Scientist: How does a small protein grip an exposed strand edge, which offers backbone hydrogen bonds, together with a neighboring helix that mixes oily and charged side chains? That is the problem this Rhizobiaceae IclR-ED domain-containing protein poses for a 65-residue minibinder.

The target: MGMRLPACCTASGRALLAAMTDEEVKTLYPDEKLPQVTKASTETRTELLAILAEARRKGYAVEKGGTRPHMHSYGARVINSQGRSTAGVAVMLYEGDATPDVESKVVTAVQELANRLSRFGQILA

The starting binder: MPTKEEIEKIKEIAIEVIREHTGDDVNVSVDVDFEDPDGILIEIYLPPKDKDAEYYVNIYLLKKN

Backbone model:
């Protein structure tokens, strides 16, 4: 059994995919229709590419409901000294807890986790 | 591959970051790590101590090849 959840459906996976070029992503997902885990999963590669572009601009990935209903996830990637991804990380919480204030704290937390693991990542690389 | 000690340190870092940035006093209820062909998944469940939020943390370590 490989990875249980498709990378396109998770915040950590989206953070990792956002480090790829659109052409690399198209190689991983050659069909326009994407794997579906829930009814909220992103349906098309076109939509995914737009989501990844947004993640690149914001510096973190967001995923809501696409792997488990009502779960909000915020992801970042861990980068080694050469700029290559070594891990994807996500912090997740249910939408009932995800007020704007909590969301802001969680986004900061996931980015800091990625930063700390980058420094630790000399061991992971 | 990371050692068990390294995996435990990674878990400690994750818990510290959650406490620092949310301000919530969280406990660790369950942590899990398992290996698949592309990497190692570390999953941490952080239940609320009282009326605080509950959090999950996933860390997916990529294999070099």
């Amino acid at each position: 059994m490989g990875m249980r959840l498709p990378a396109c459906c998770t915040a950590s996976g989206r953070a990792l995919l956002a480090a790829m070029t659109d052409e690399e992503v198209k190689t991983l997902y050659p069909d326009e229709k994407l794997p579906q885990v829930t009814k909220a999963s992103t349906e098309t590669r076109t939509e995914l590419l737009a989501i990844l572009a947004e993640a690149r601009r914001k510096g973190y990935a967001v995923e809501k409901g696409g792997t488990r209903p009502h779960m909000h996830s915020y992801g970042a990637r861990v980068i080694n000294s050469q700029g290559r991804s070594t891990a994807g990380v996500a912090v997740m919480l249910y939408e009932g807890d995800a007020t704007p204030d909590v969301e802001s704290k969680v986004v900061t937390a996931v980015q800091e986790l990625a930063n700390r693991l980058s420094r630790f990542g000399q061991i992971l690389a | 591959m990371p050692t068990k000690e390294e995996i435990e340190k990674i878990k400690e870092i994750a818990i510290e970051v959650i406490r620092e940035h949310t301000g919530d006093d969280v406990n660790v209820s369950v942590d899990v790590d398992f290996e698949d062909p592309d990497g190692i998944l570390i999953e941490i469940y952080l239940p609320p101590k009282d009326k605080d939020a509950e959090y999950y943390v996933n860390i997916y370590l990529l294999k070099k090849n």

Colleague: The binder lays its third strand along that edge and its first helix against the target's helix. All structures and outcomes here are computed, not measured.

Scientist: With that binder as the incumbent, what do I13L, P37M and A53N do?

Colleague: The design ranks about the same, so the incumbent stays. Leucine at binder position 13 keeps target R116 but loses L117 and F120, apparently at little net cost. N53 still meets target D97, and loop position 37 makes no lasting contact.

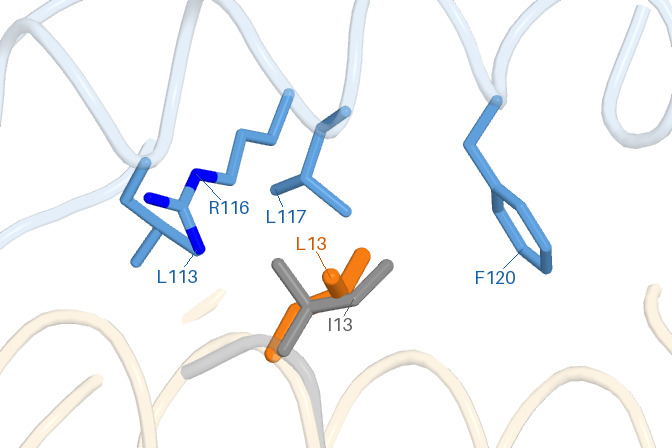
I13L near target L113, R116, L117 and F120, with the old side chain gray, the new orange and target residues blue. Only one of the repeated predictions is pictured each time, with dashes for its possible hydrogen bonds; a bond that most other predictions lack is treated as absent in the text.

Scientist: What about E6S with D38E?

Colleague: That ranks lower. In the binder's helix, S6 keeps target I123 but loses F120, perhaps because serine lacks glutamate's reach. Binder I10 also leaves F120, while loop position 38 stays off the interface.

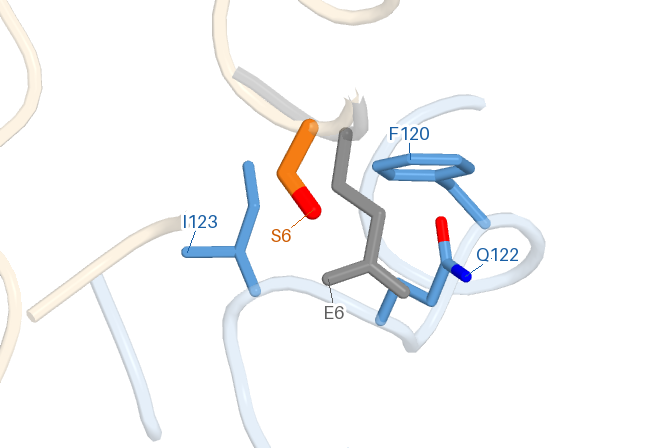
E6S beside target F120, Q122 and I123.

Scientist: And E20S, D36L and L62S?

Colleague: They are expected to hurt. S20 gives up the salt bridge to target R116. On the binder's strand, S62 keeps its backbone bond to target T86 but loses leucine's packing against L16, S85 and T86. Either loss could matter; L36 makes no lasting contact.

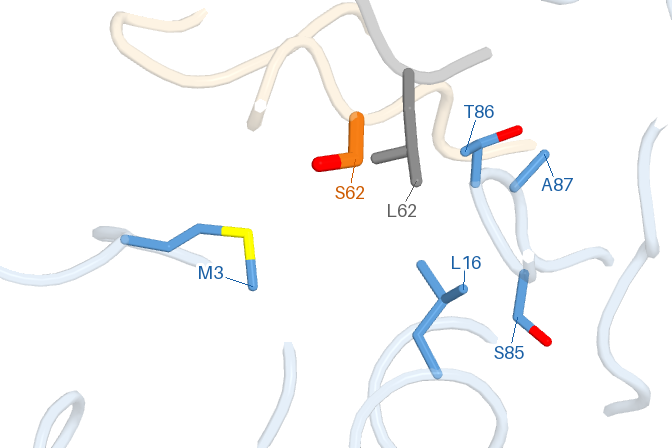
L62S with target M3, L16, S85, T86 and A87.

Scientist: How do I10F, E54M and Y55R fare?

Colleague: Far worse, with a shifted pose. F10 retains target L117 and F120 but not L124, M54 loses Y94 and D97, and R55 leaves L93 and V106. Arginine's charge plausibly suits that oily patch poorly, though its effect isn't isolated.

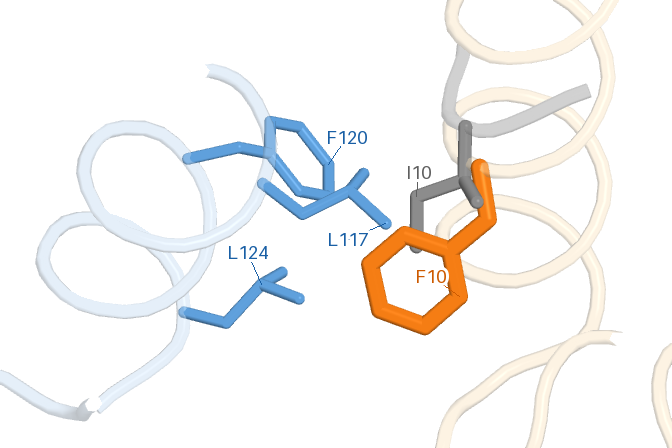
I10F among target L117, F120 and L124.

Scientist: What happens with E6L, E43R and L62A?

Colleague: The design ranks worse. L6 keeps target F120 and trades I123 for L124, while R43 loses a marginal contact with R68. A62 loses both its packing and its backbone bond, again suggesting that a small side chain serves this position poorly.

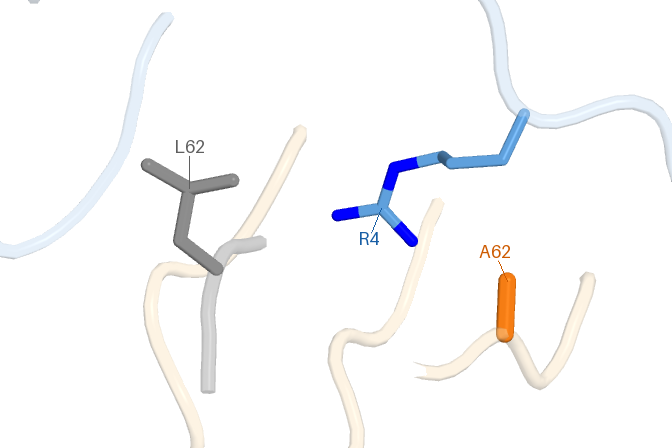
L62A near target R4, with the old binder overlaid on the new pose.

Scientist: And H21D with K64F?

Colleague: They are predicted to destabilize the complex greatly. The helix's histidine covers target T108, A109 and E112; aspartate keeps only A109, and may be repelled by E112. In the binder's tail, F64 loses a faint contact with target A125.

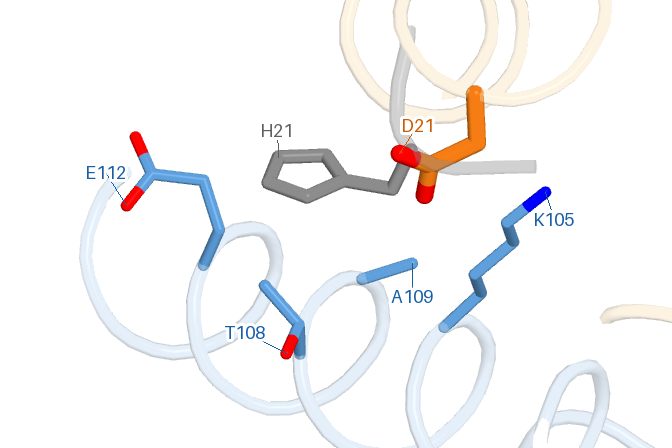
H21D facing target K105, T108, A109 and E112.

Scientist: What do E54D and Y56F do?

Colleague: This design ranks higher and becomes the incumbent. D54 keeps target Y94 and the backbone bond to D97, despite lying near D97's like charge. F56 keeps M71, M92, Y94 and the strand pairing. Shedding a hydroxyl may suit those methionines, but the largely unchanged contacts don't explain the gain.

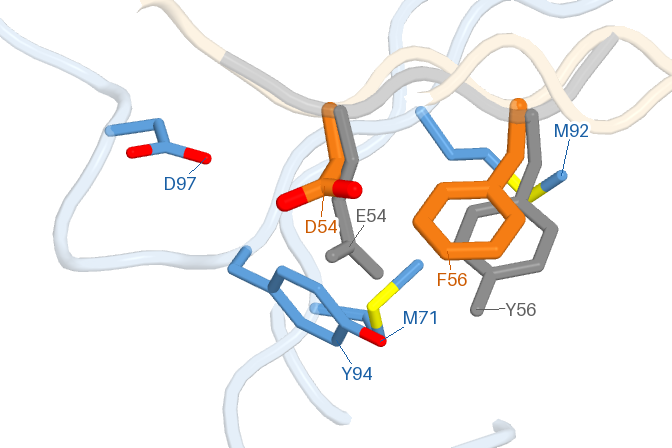
Y56F and E54D with target M71, M92, Y94 and D97.

Scientist: From there, what about E35K and A53K?

Colleague: They rank much lower. Lysine might be expected to attract target D97, yet K53 loses that contact, and neighboring D54 lets go of target Y94 and D97. Position 35, on the binder's first strand, has no lasting contact before or after.

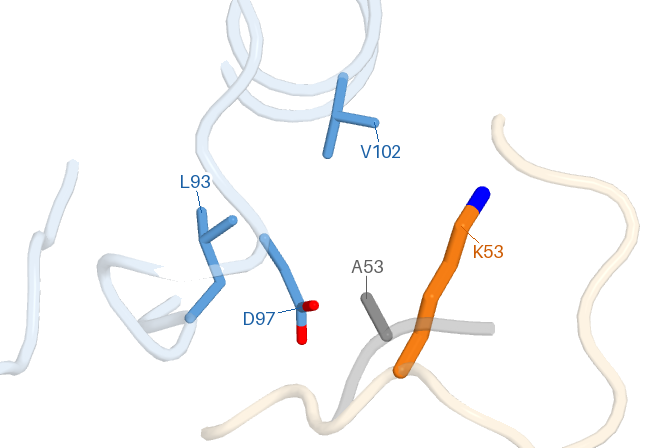
A53K near target L93, D97 and V102.

Scientist: And E35K with L61I?

Colleague: That design ranks far worse. I61 gains target L124, but binder Y55 loses target L93 and binder I59 loses L113. The recurring E35K is a suspect, perhaps through an effect on the binder's own fold, but it never appears alone.

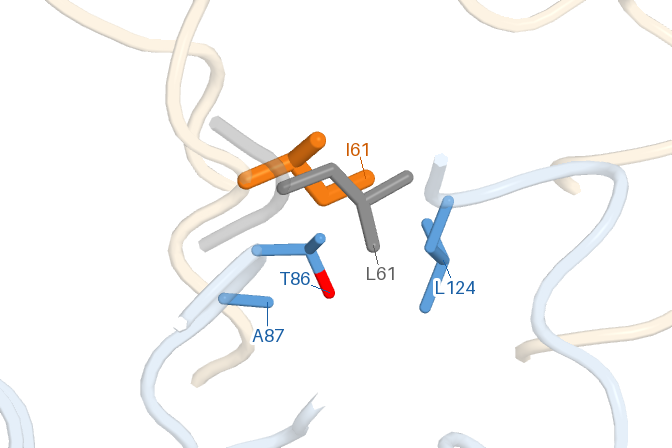
L61I with target T86, A87 and L124.

Scientist: How about A53L, Y55H and I59H?

Colleague: They are expected to hurt, and the binder docks differently. L53 moves from target D97 to Y94. H55 loses L93 and V106, and H59 loses V89, L113 and L117. Polar histidines probably fit these hydrophobic surfaces badly.

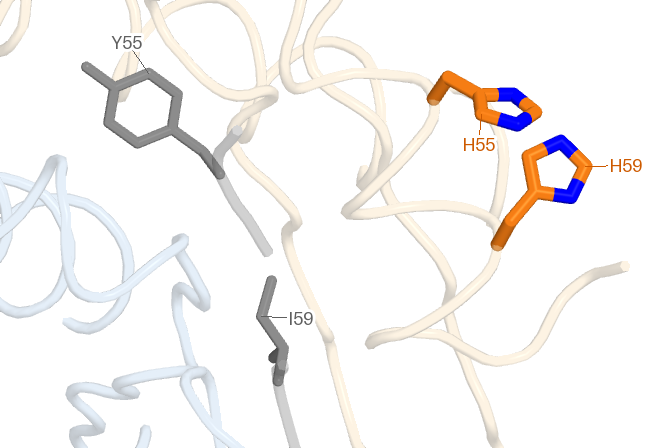
Y55H and I59H, with the old binder overlaid on the new pose and no target residue close enough to draw.

Scientist: What comes of H21Y, D36T and L61I?

Colleague: They are predicted to stabilize the complex, and all carry forward. Y21 meets the same target T108, A109 and E112, possibly covering them better with its larger ring. T36 loses a faint contact with target R4, and I61 only grazes T86 and A87. None earns sole credit, but L61I is evidently tolerable here.

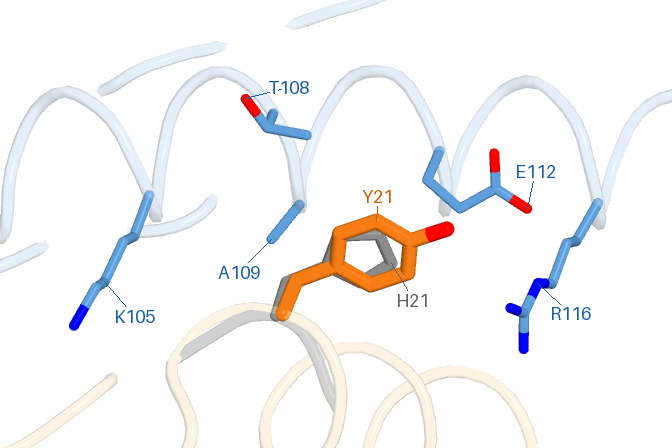
H21Y with target K105, T108, A109, E112 and R116.

Scientist: What about V57I and K64P?

Colleague: The ranking is essentially unchanged, and the incumbent remains. Like valine, I57 only skims target A90, V91, M92 and L113, so the extra carbon seems to add little. P64 swaps slight contact with target A125 for R84.

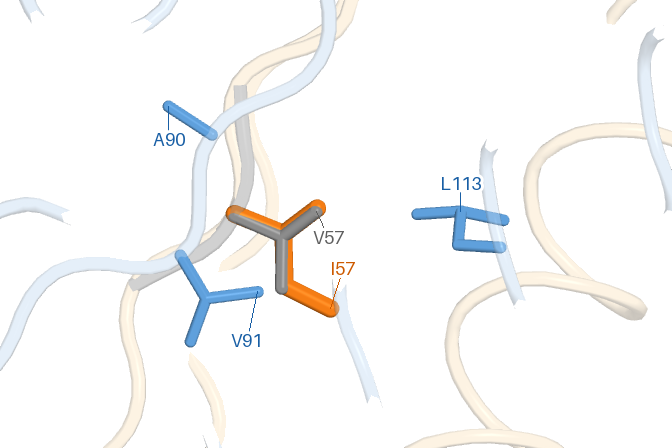
V57I beside target A90, V91 and L113.

Scientist: And I13W with V17F?

Colleague: They rank far lower. W13 trades target R116 and L117 for R119 while keeping F120, and F17 loses A109. Binder I10 and A14 also lose target L117 and L113, suggesting that the bulky rings hold the helices apart.

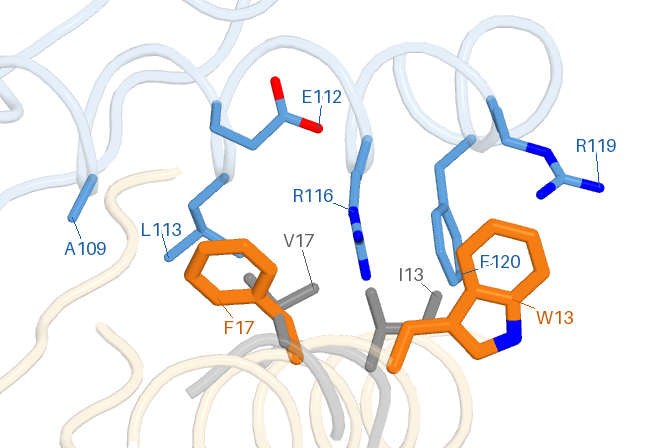
V17F and I13W near target A109, E112, L113, R116, R119 and F120, with the old binder overlaid on the new pose.

Scientist: How do Y55M and N58M compare?

Colleague: Much worse than the incumbent. M55 meets target V91 instead of L93 and V106, so hydrophobicity alone may not replace tyrosine's shape. M58 keeps its backbone bond to target A90 but loses M92.

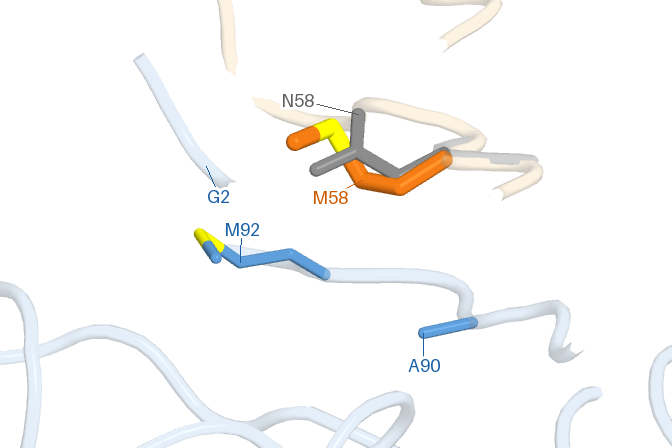
N58M with target G2, A90 and M92.

Scientist: What do I59L and I61H do?

Colleague: They are expected to hurt badly. The pose shifts: L59 leaves target V89, L113 and L117 for H70 and Y94, and H61 hydrogen-bonds to R68. Binder I40 and I42 now pair with target G88. Losing β-branched residues, which favor strands, may weaken the original pairing.

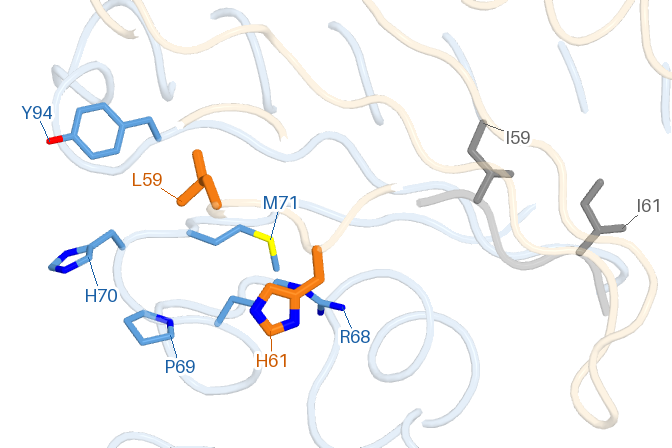
I59L and I61H near target R68, P69, H70, M71 and Y94, with the old binder overlaid on the new pose.

Scientist: And I18M with D38S?

Colleague: That ranks lower. M18 still meets target V91 and S38 gains M3, but binder T22 loses its backbone bond to target K105. Flexible methionine may seat the helix less well, though the contacts leave the cause unclear.

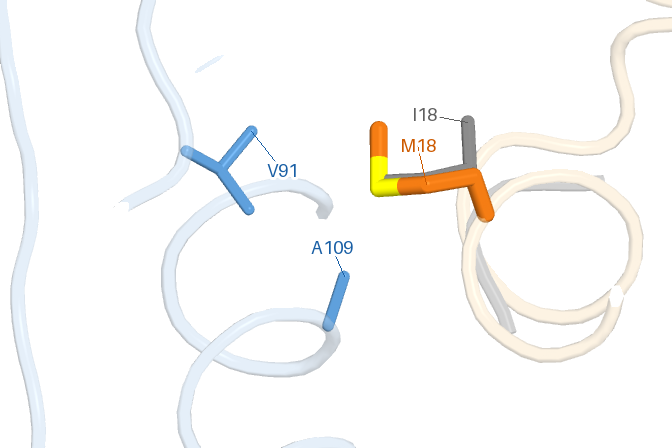
I18M beside target V91 and A109.

Scientist: What about E20Y, A53Y and L62Q?

Colleague: They are predicted to destabilize the complex substantially. Y20 cannot form the salt bridge to target R116, and Q62 keeps L16 and the T86 backbone bond but loses other packing. Y53 still meets target D97, yet the pose shifts and binder D54 disengages.

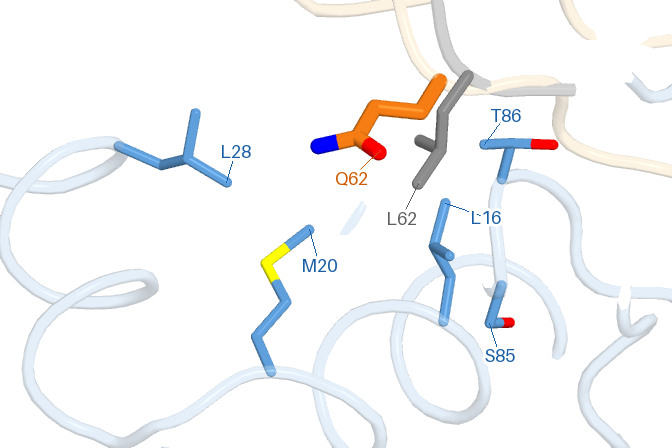
L62Q near target L16, M20, L28, S85 and T86, with the old binder overlaid on the new pose.

Scientist: And E6Q with E16F?

Colleague: The design ranks worse. Q6 leaves target F120 for I123 and a hydrogen bond to Q122's backbone. F16 rests against target R116, but the salt bridges from binder positions 16 and 20 both vanish, a plausible cause.

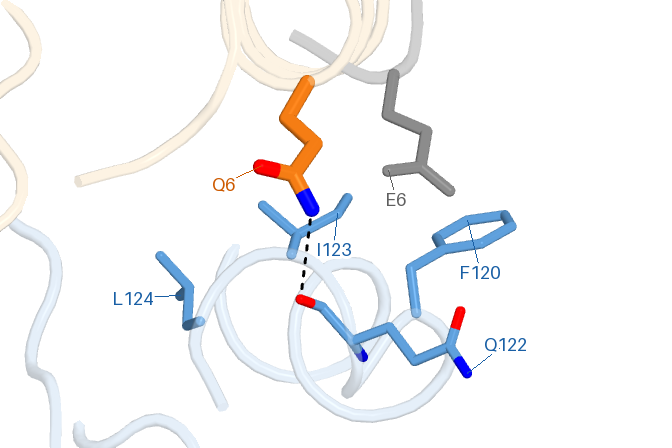
E6Q with target F120, Q122, I123 and L124.

Scientist: Which design is best overall?

Colleague: The one carrying H21Y, D36T, E54D, Y56F and L61I. It ranks far above the start, with a confidently predicted interface.

Its sequence: MPTKEEIEKIKEIAIEVIREYTGDDVNVSVDVDFETPDGILIEIYLPPKDKDADYFVNIYILKKN

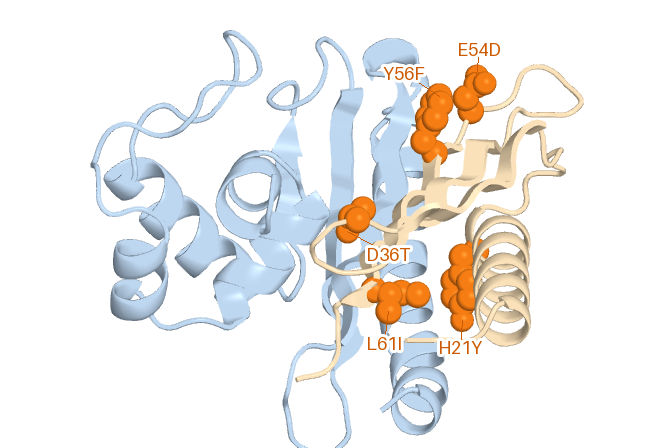
The final complex, target pale blue and binder pale orange, with side chains that differ from the start as orange spheres.

Scientist: So what does this target want from a binder?

Colleague: The predictions favor a strand whose positions 56, 58, 60 and 62 pair with the backbone of target M92, A90, G88 and T86. Its side chains should match the hydrophobic surface: tyrosine at 55 for target L93 and V106, phenylalanine at 56 for M71, M92 and Y94, isoleucine at 59 for V89, L113 and L117, and leucine at 62 for L16.

On the binder's helix, they favor compact hydrophobic residues at 10, 13, 14, 17 and 18, glutamates at 16 and 20 for target R116, and tyrosine at 21. Because mutations come in groups, each preference is an inference. The predictions argue against bulky rings at 13 and 17, aspartate at 21, lysine at 35, replacing Y55 or I59, and small or polar residues at 62.